The target is a bacterial DUF2971 domain-containing protein, possibly just one domain of it.

Target sequence: MNTPKFLFHYYERDNGPFRNITEHGLEKAESIQGQISKGFNSKRPDNYMDLRFSLEKRIKKQFISKGGKPNRDDPFYFTLGECDWAKSWYENPGVIKIPLTDFRSDHISFTYPDSMVSFQFYDQPKLATYRKNCNGQVFLLSEISDLINVYGLPTEEKSQTHESLKFDKYIEAQVWDHEIINEYKKQSKPNR

Starting minibinder, 63 residues: MSSESEATFIQLALKELYSFLFELYKNPEVSEEEKKEAKKAMKAVRKIFRRLFGEGDDPLESS

This is the structural model for those sequences.
Amino acid sequence: MNTPKFLFHYYERDNGPFRNITEHGLEKAESIQGQISKGFNSKRPDNYMDLRFSLEKRIKKQFISKGGKPNRDDPFYFTLGECDWAKSWYENPGVIKIPLTDFRSDHISFTYPDSMVSFQFYDQPKLATYRKNCNGQVFLLSEISDLINVYGLPTEEKSQTHESLKFDKYIEAQVWDHEIINEYKKQSKPNR
Amino acid sequence: MSSESEATFIQLALKELYSFLFELYKNPEVSEEEKKEAKKAMKAVRKIFRRLFGEGDDPLESS
Repeated sequence: MNTPKFLFHYYERDNGPFRNITEHGLEKAESIQGQISKGFNSKRPDNYMDLRFSLEKRIKKQFISKGGKPNRDDPFYFTLGECDWAKSWYENPGVIKIPLTDFRSDHISFTYPDSMVSFQFYDQPKLATYRKNCNGQVFLLSEISDLINVYGLPTEEKSQTHESLKFDKYIEAQVWDHEIINEYKKQSKPNR
Repeated sequence: MSSESEATFIQLALKELYSFLFELYKNPEVSEEEKKEAKKAMKAVRKIFRRLFGEGDDPLESS
């Protein structure tokens, strides 16, 4: 059994952890995005926030249909196990590590790989990276061991070995409750 | 192809480029000079990604 025992949240230390931009709602998220655009490039596509809100609604709906009990409209995102590739996206990365056993099973959902790849390509069978039984699918905590046994645990090393694996960097967890997040958020201090 | 699909493919293309640079950066057989250039390019990709997709302070919310 190669199921990782911890969830990892990587974040930019200067900004603090658990900053799901969709937590602020679409209007506020678009305002934050607009402020960035004024500083850089006015031609960026403005529909990304709509994609993310739509994606989160689809994941939440499927999670509920499988017995999930989300307490939030937007989740917090984690990797299942360490992922140096994900960590590298932050200039001064902070890391919060939470035992998988700390989560209620009806508050946590999973996608294989990350939710964007999985749910945006659910109907693209011509893509080399397409997996009929993973794309567009939400998995419960009770299903993760079997999922890993069938498809393997994504790793950066394996993702470099075959075109069909190139986006398989990690299994993503979506946490739909704030209480455990608040407990661990108190422990996250910026490193000097 | 919808504009939604186009944005998704552009995002994945940037992530694929980033993955190539990350592999180069991590490779112990690559010179320190090339690793330095790969790191600069990775930073540029992160900036482009944020500019185009507006992730605010968290560029990998869903990746």

The site included a helical stretch bearing target W85, S88 and W89, followed by Y90 and E91, along with a largely nonpolar patch around M116 and F121 and a region around Y48 and R52. The binder met it with two helices and a C-terminal loop. Every structure and binding outcome described here was predicted by computation, and none was measured.

## Trial 1: E55Q

E55Q left predicted affinity about the same, so the start remained the running best. Glutamine in this binder loop position gave up a salt bridge with target R52 and only grazed it, suggesting that the charge pair contributed little.

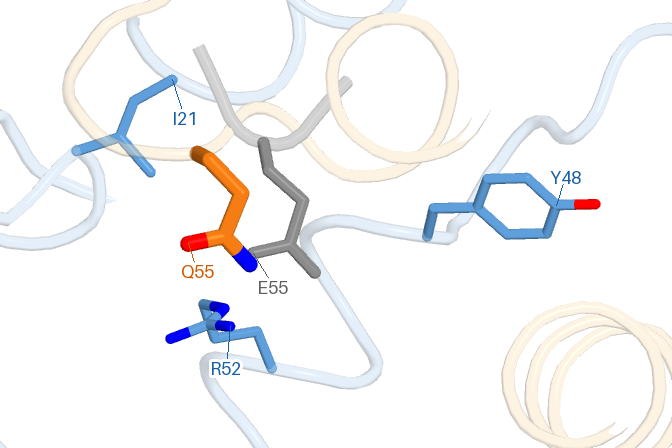
E55Q, with the old side chain gray, the new one orange, and target I21, Y48 and R52 blue. These views use one predicted model apiece and draw its polar contacts as dashes; the description keeps to bonds found in a majority of the models.

## Trial 2: Y18H

Y18H, in helix 1, was predicted to weaken binding and was dropped. The tyrosine had rested against target W85, S88 and W89, hydrogen bonding to both the side chain and backbone of S88. The variant could not be placed reliably, but histidine is probably too short to do the same job.

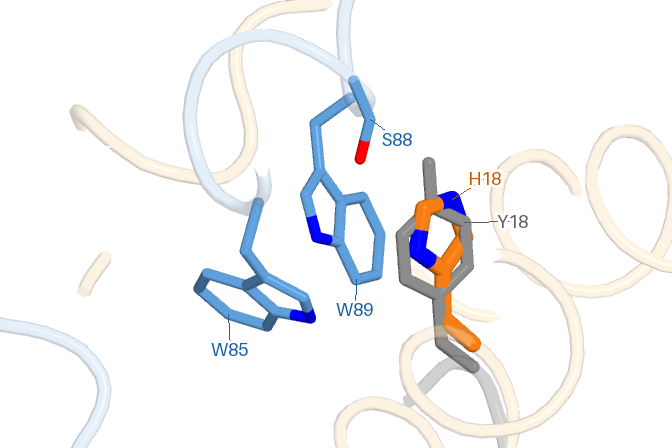
Y18H beside target W85, S88 and W89.

## Trial 3: R51Q and G56F

With R51Q and G56F together, predicted affinity fell sharply, and neither was kept. Binder R51, in helix 2, had only brushed target R44, and loop residue G56 had no consistent partner. Those contacts do not explain the loss, and the variant's pose was uncertain. The loop may need glycine's flexibility, but the substitutions were not separated.

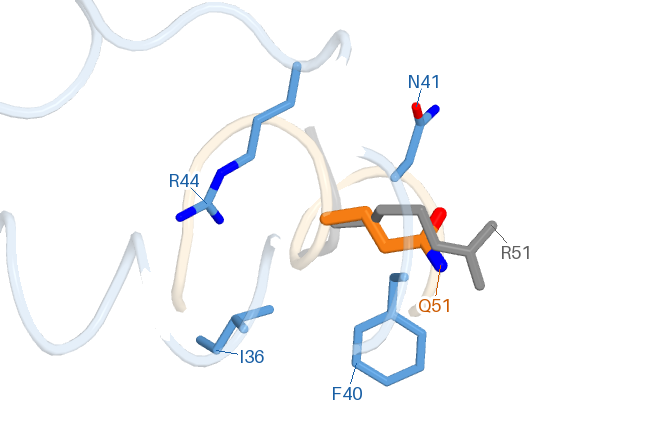
R51Q, laid onto the earlier pose, near target F40, N41 and R44.

## Trial 4: R46F

R46F was predicted to bind far worse and was discarded. From helix 2, the arginine had lain against target W89, hydrogen bonded to the S88 backbone and formed a salt bridge with E91. No dependable pose emerged for phenylalanine, which can supply neither polar interaction.

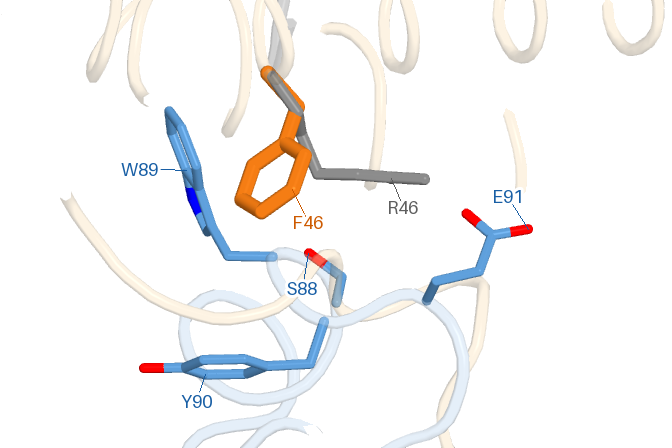
R46F, laid onto the earlier pose, with target S88, W89 and E91.

## Trial 5: S3H

S3H made no appreciable difference to predicted affinity and was not adopted. The serine, early in helix 1, had just touched target N47, while histidine found no regular partner. Binder D57 also lost its contacts with target N15 and R19, apparently at little cost.

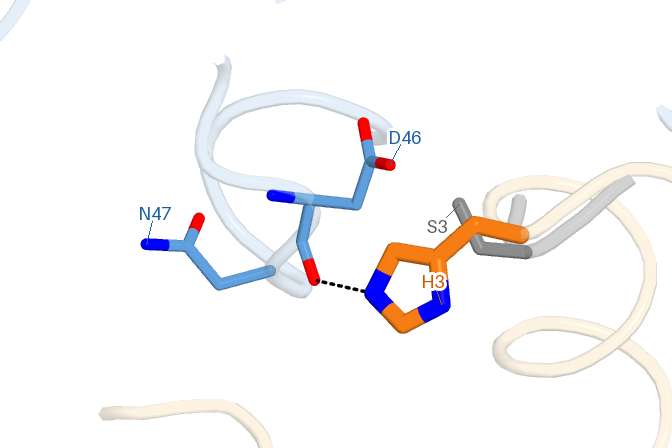
S3H near target D46 and N47.

## Trial 6: L60D and E61S

The loop substitutions L60D and E61S left predicted binding essentially unchanged, and the running best stood. The leucine had packed against target A86, W89 and Y90; in a shifted pose, aspartate sat near the like charges of target D114 and E172. Binder position 61 traded target N20 and Y77 for glancing contact with Y48 and R52. The loop seemed able to absorb changes by rearranging.

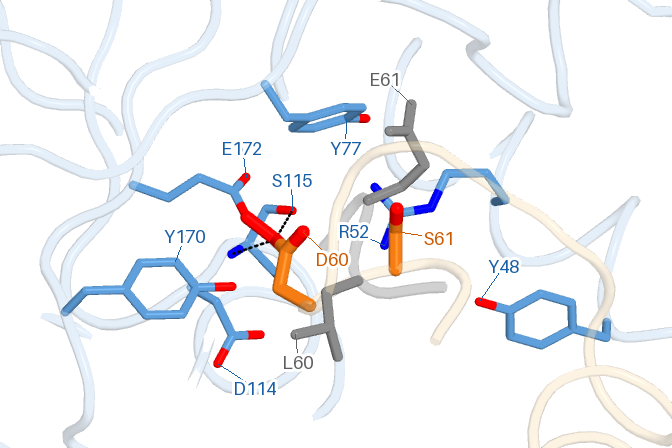
L60D and E61S, with the old binder laid onto the new pose, near target Y48, R52, D114 and E172.

## Trial 7: S19F

S19F was predicted to diminish binding greatly and was rejected. This helix 1 serine had hydrogen bonded to target W85 and K169. Phenylalanine cannot replace those bonds and may crowd the tryptophan, although the variant's placement was too uncertain to show it.

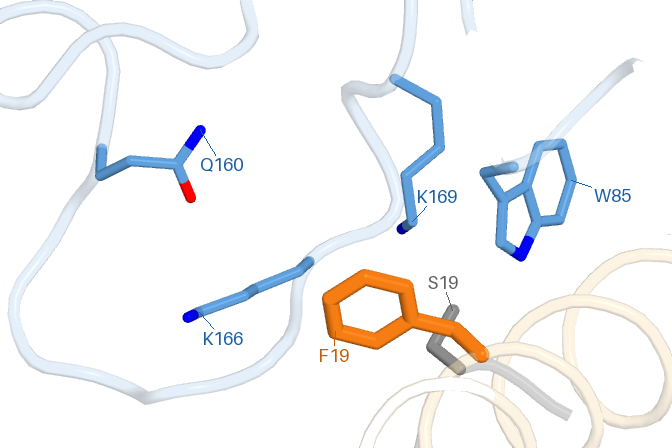
S19F among target W85, Q160, K166 and K169.

## Trial 8: S5Q and T8A

Together, S5Q and T8A were predicted to strengthen binding, giving a new running best. Binder position 5, previously without a stable contact, gained a hydrogen bond to target Q120, while alanine kept threonine's packing against target Q120 and F121. The pose shifted, and a few contacts lapsed, including binder E23 against target Q160. Glutamine's reach, alanine's small size or the helical preference of both could have helped.

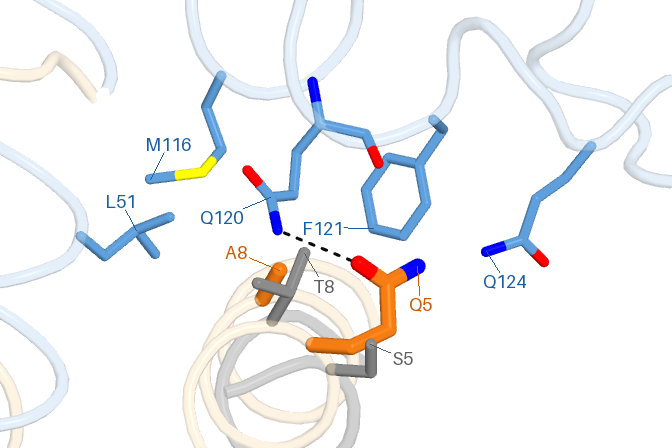
S5Q and T8A near target M116, Q120 and F121.

## Trial 9: E23W

Predicted affinity rose with E23W, which was carried forward. The helix 1 glutamate no longer had a steady partner, whereas tryptophan lay against target Q160 and L165 and hydrogen bonded to the Q160 backbone. Its broad ring and NH donor plausibly suited that mixed surface. Binder E61 also gained bonds to target R52.

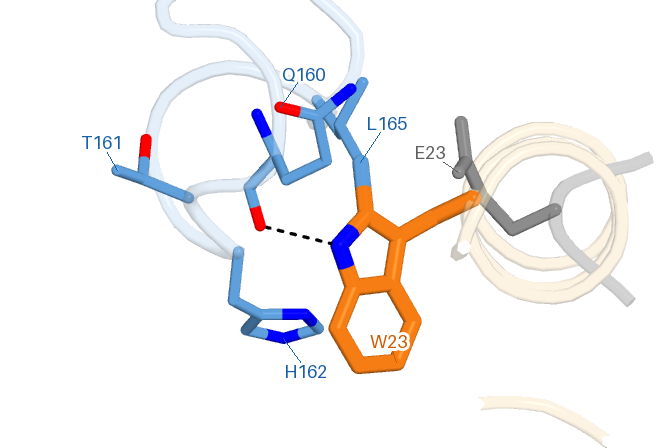
E23W with target Q160, T161, H162 and L165.

## Trial 10: R51A

R51A was predicted to bind about as well as the running best and was not retained. The arginine had by now settled against target F40, and alanine lost that contact. Such tolerance casts suspicion on G56F in trial 3, without proving it responsible.

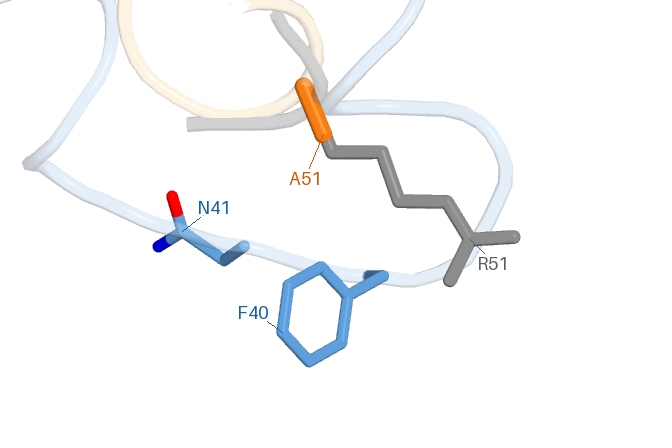
R51A beside target F40 and N41.

## Trial 11: D58Y and S63D

Predicted affinity held steady with D58Y and S63D, so neither was taken up. Binder position 58 exchanged packing against target Y90 for a hydrogen bond through its own backbone, which needs no aromatic ring. The terminal residue stayed peripheral, skimming target I21 instead of R19 and N20.

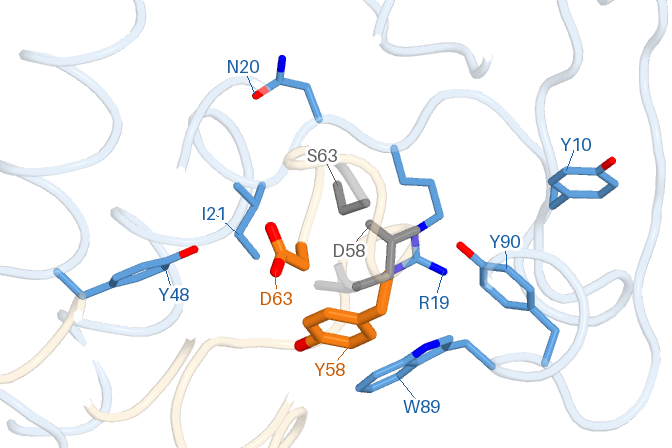
D58Y and S63D with target R19, N20, I21 and Y90.

## Trial 12: R46Y

R46Y was predicted to weaken binding severely and was set aside. Tyrosine still lay against target W89 but lost the E91 salt bridge and the bond to the S88 backbone. Binder R50 also lost its bond to the target W89 backbone. With both aromatic replacements faring poorly, arginine's charge and hydrogen bonding appeared to be what mattered.

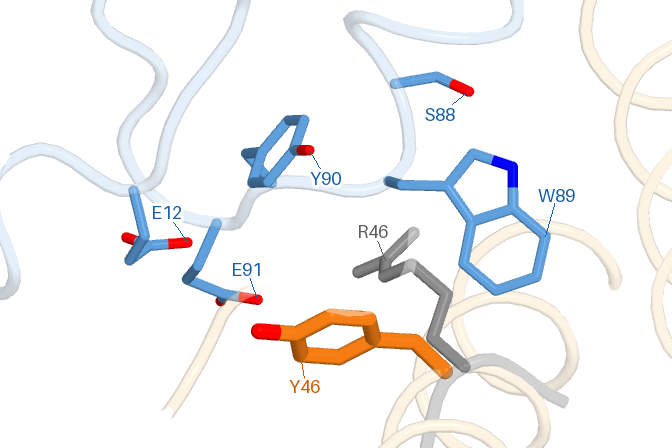
R46Y beside target S88, W89 and E91.

## Trial 13: L52V

L52V, late in helix 2, had little effect on predicted binding and was not kept. Leucine had touched target R44 and bonded to it through the binder backbone; valine met target F40 instead. New contacts between binder S62 and target Y48 may have offset the losses.

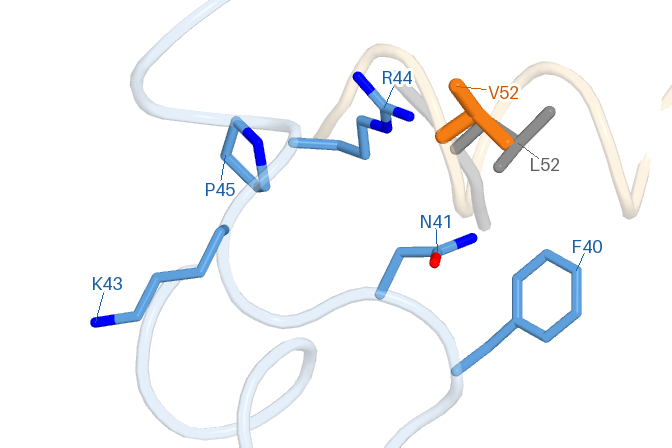
L52V near target F40, R44 and P45.

## Trial 14: E61S

On its own, E61S left predicted affinity level and the running best in place. The glutamate had made a hydrogen bond to target Y48 and a salt bridge with R52, whereas serine simply rested against target Y77. Those polar contacts seemed to bring little net benefit.

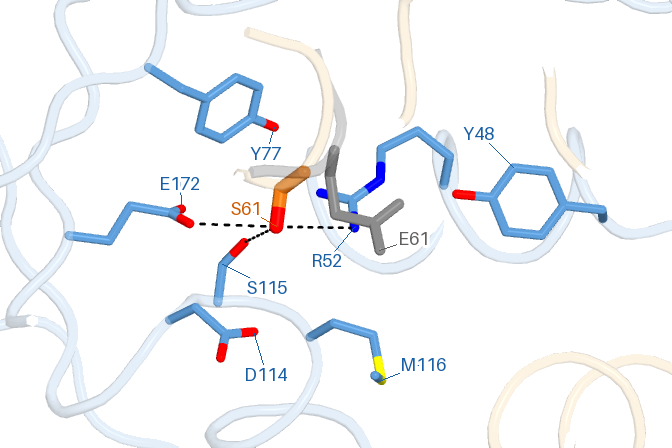
E61S with target Y48, R52 and Y77.

## Trial 15: F49L and S63T

The variant with F49L and S63T was predicted to bind much worse and was dropped. It had no trustworthy pose. Binder F49, in helix 2, had packed against target W89, while binder S63 scarcely reached target R19 and N20. Losing the aromatic contact is the likelier cause, though F49L was not tested alone.

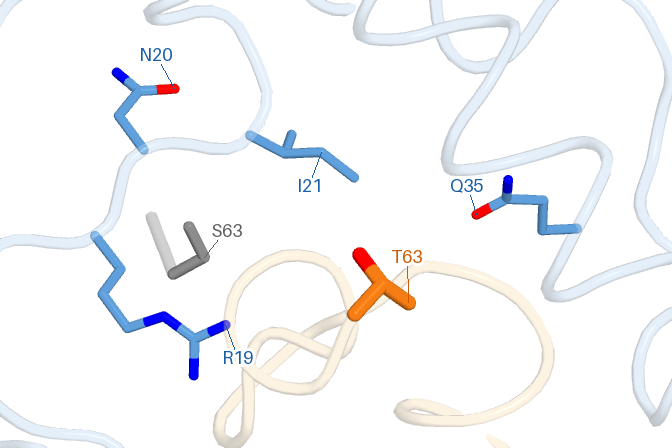
S63T, laid onto the earlier pose, near target R19, N20 and I21.

## Trial 16: E61G

E61G was predicted to boost binding and joined the running best. Glycine gave up the bonds to target Y48 and R52 and merely grazed Y90. Helix 1 lost some contacts and gained others, with binder E4, A7 and I10 now meeting target S54, L51 and Y48, respectively. Since serine had removed the same charge without benefit, glycine's flexibility or lack of a side chain may have let the binder settle better.

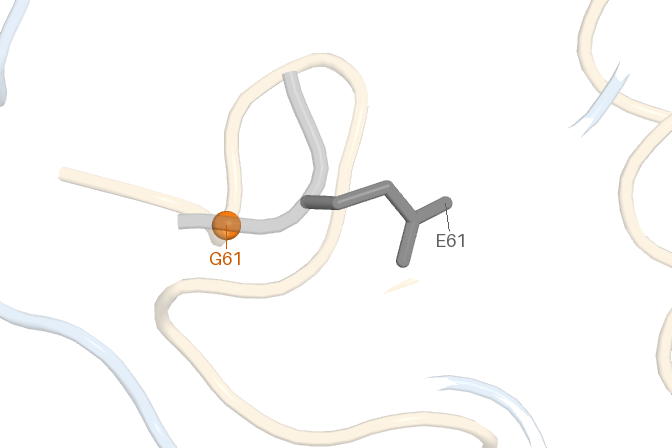
E61G, with the old binder laid onto the new pose and no target residue close enough to draw.

## Trial 17: Y18F

Predicted affinity fell steeply with Y18F, so the tyrosine stayed. Phenylalanine packed against target W85, S88 and W89 but made neither hydrogen bond to S88. As the two residues differ only by a hydroxyl, that group and its placement appeared critical, consistent with the histidine result.

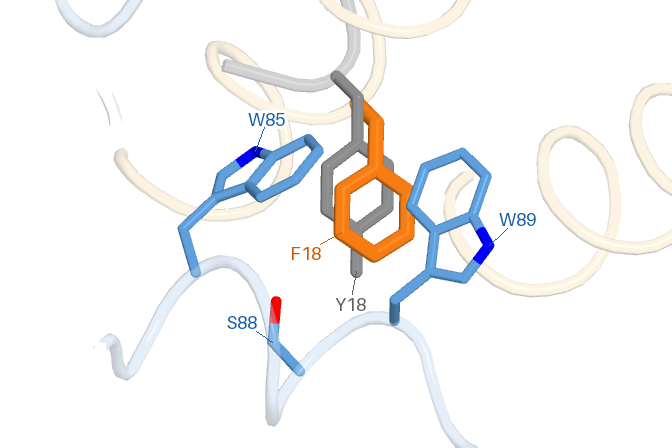
Y18F against target W85, S88 and W89.

## Trial 18: F9R

F9R, in helix 1, produced no clear change in predicted affinity and was not adopted. Arginine preserved the packing against target F121, presumably through its aliphatic stem, so a ring seemed unnecessary here.

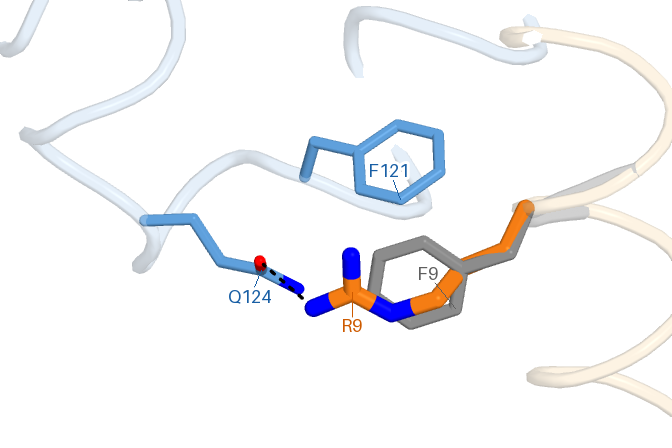
F9R near target F121 and Q124.

## The final design

The overall best carried S5Q, T8A, E23W and E61G. It was predicted to bind far better than the start, with a confidently modelled interface.

Final sequence: MSSEQEAAFIQLALKELYSFLFWLYKNPEVSEEEKKEAKKAMKAVRKIFRRLFGEGDDPLGSS

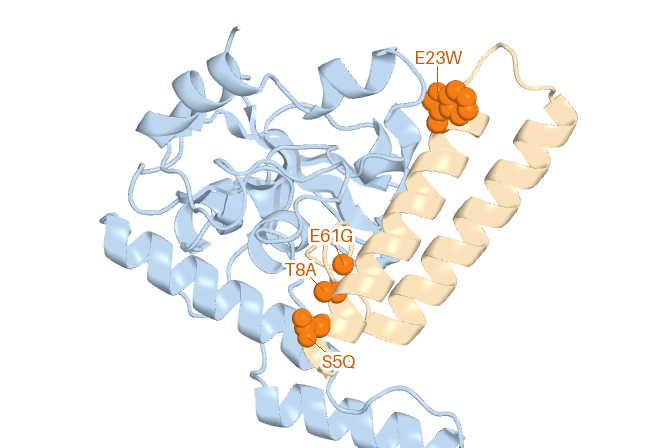
The final complex, with the target pale blue, the binder pale orange and side chains that differ from the start as orange spheres.

## What the target wants

The predictions favor a binder that combines packing with precise polar contacts along target W85 to E91. That means tyrosine at binder position 18 to bond with target S88, arginine at 46 to reach target S88 and E91, a small polar residue such as serine at 19, and probably phenylalanine at 49 against target W89.

Around this core, they favor glutamine at binder position 5 together with alanine at 8 near target Q120, tryptophan at 23 near target S164 and L165, and glycine at 61. Binder positions 3, 9, 51 and 52 tolerated the single substitutions tried, and the loop's salt bridges seemed dispensable. The predictions argue against removing or displacing the binder's Y18 hydroxyl, placing an aromatic ring at 19 or 46, or introducing either R51Q with G56F or F49L with S63T.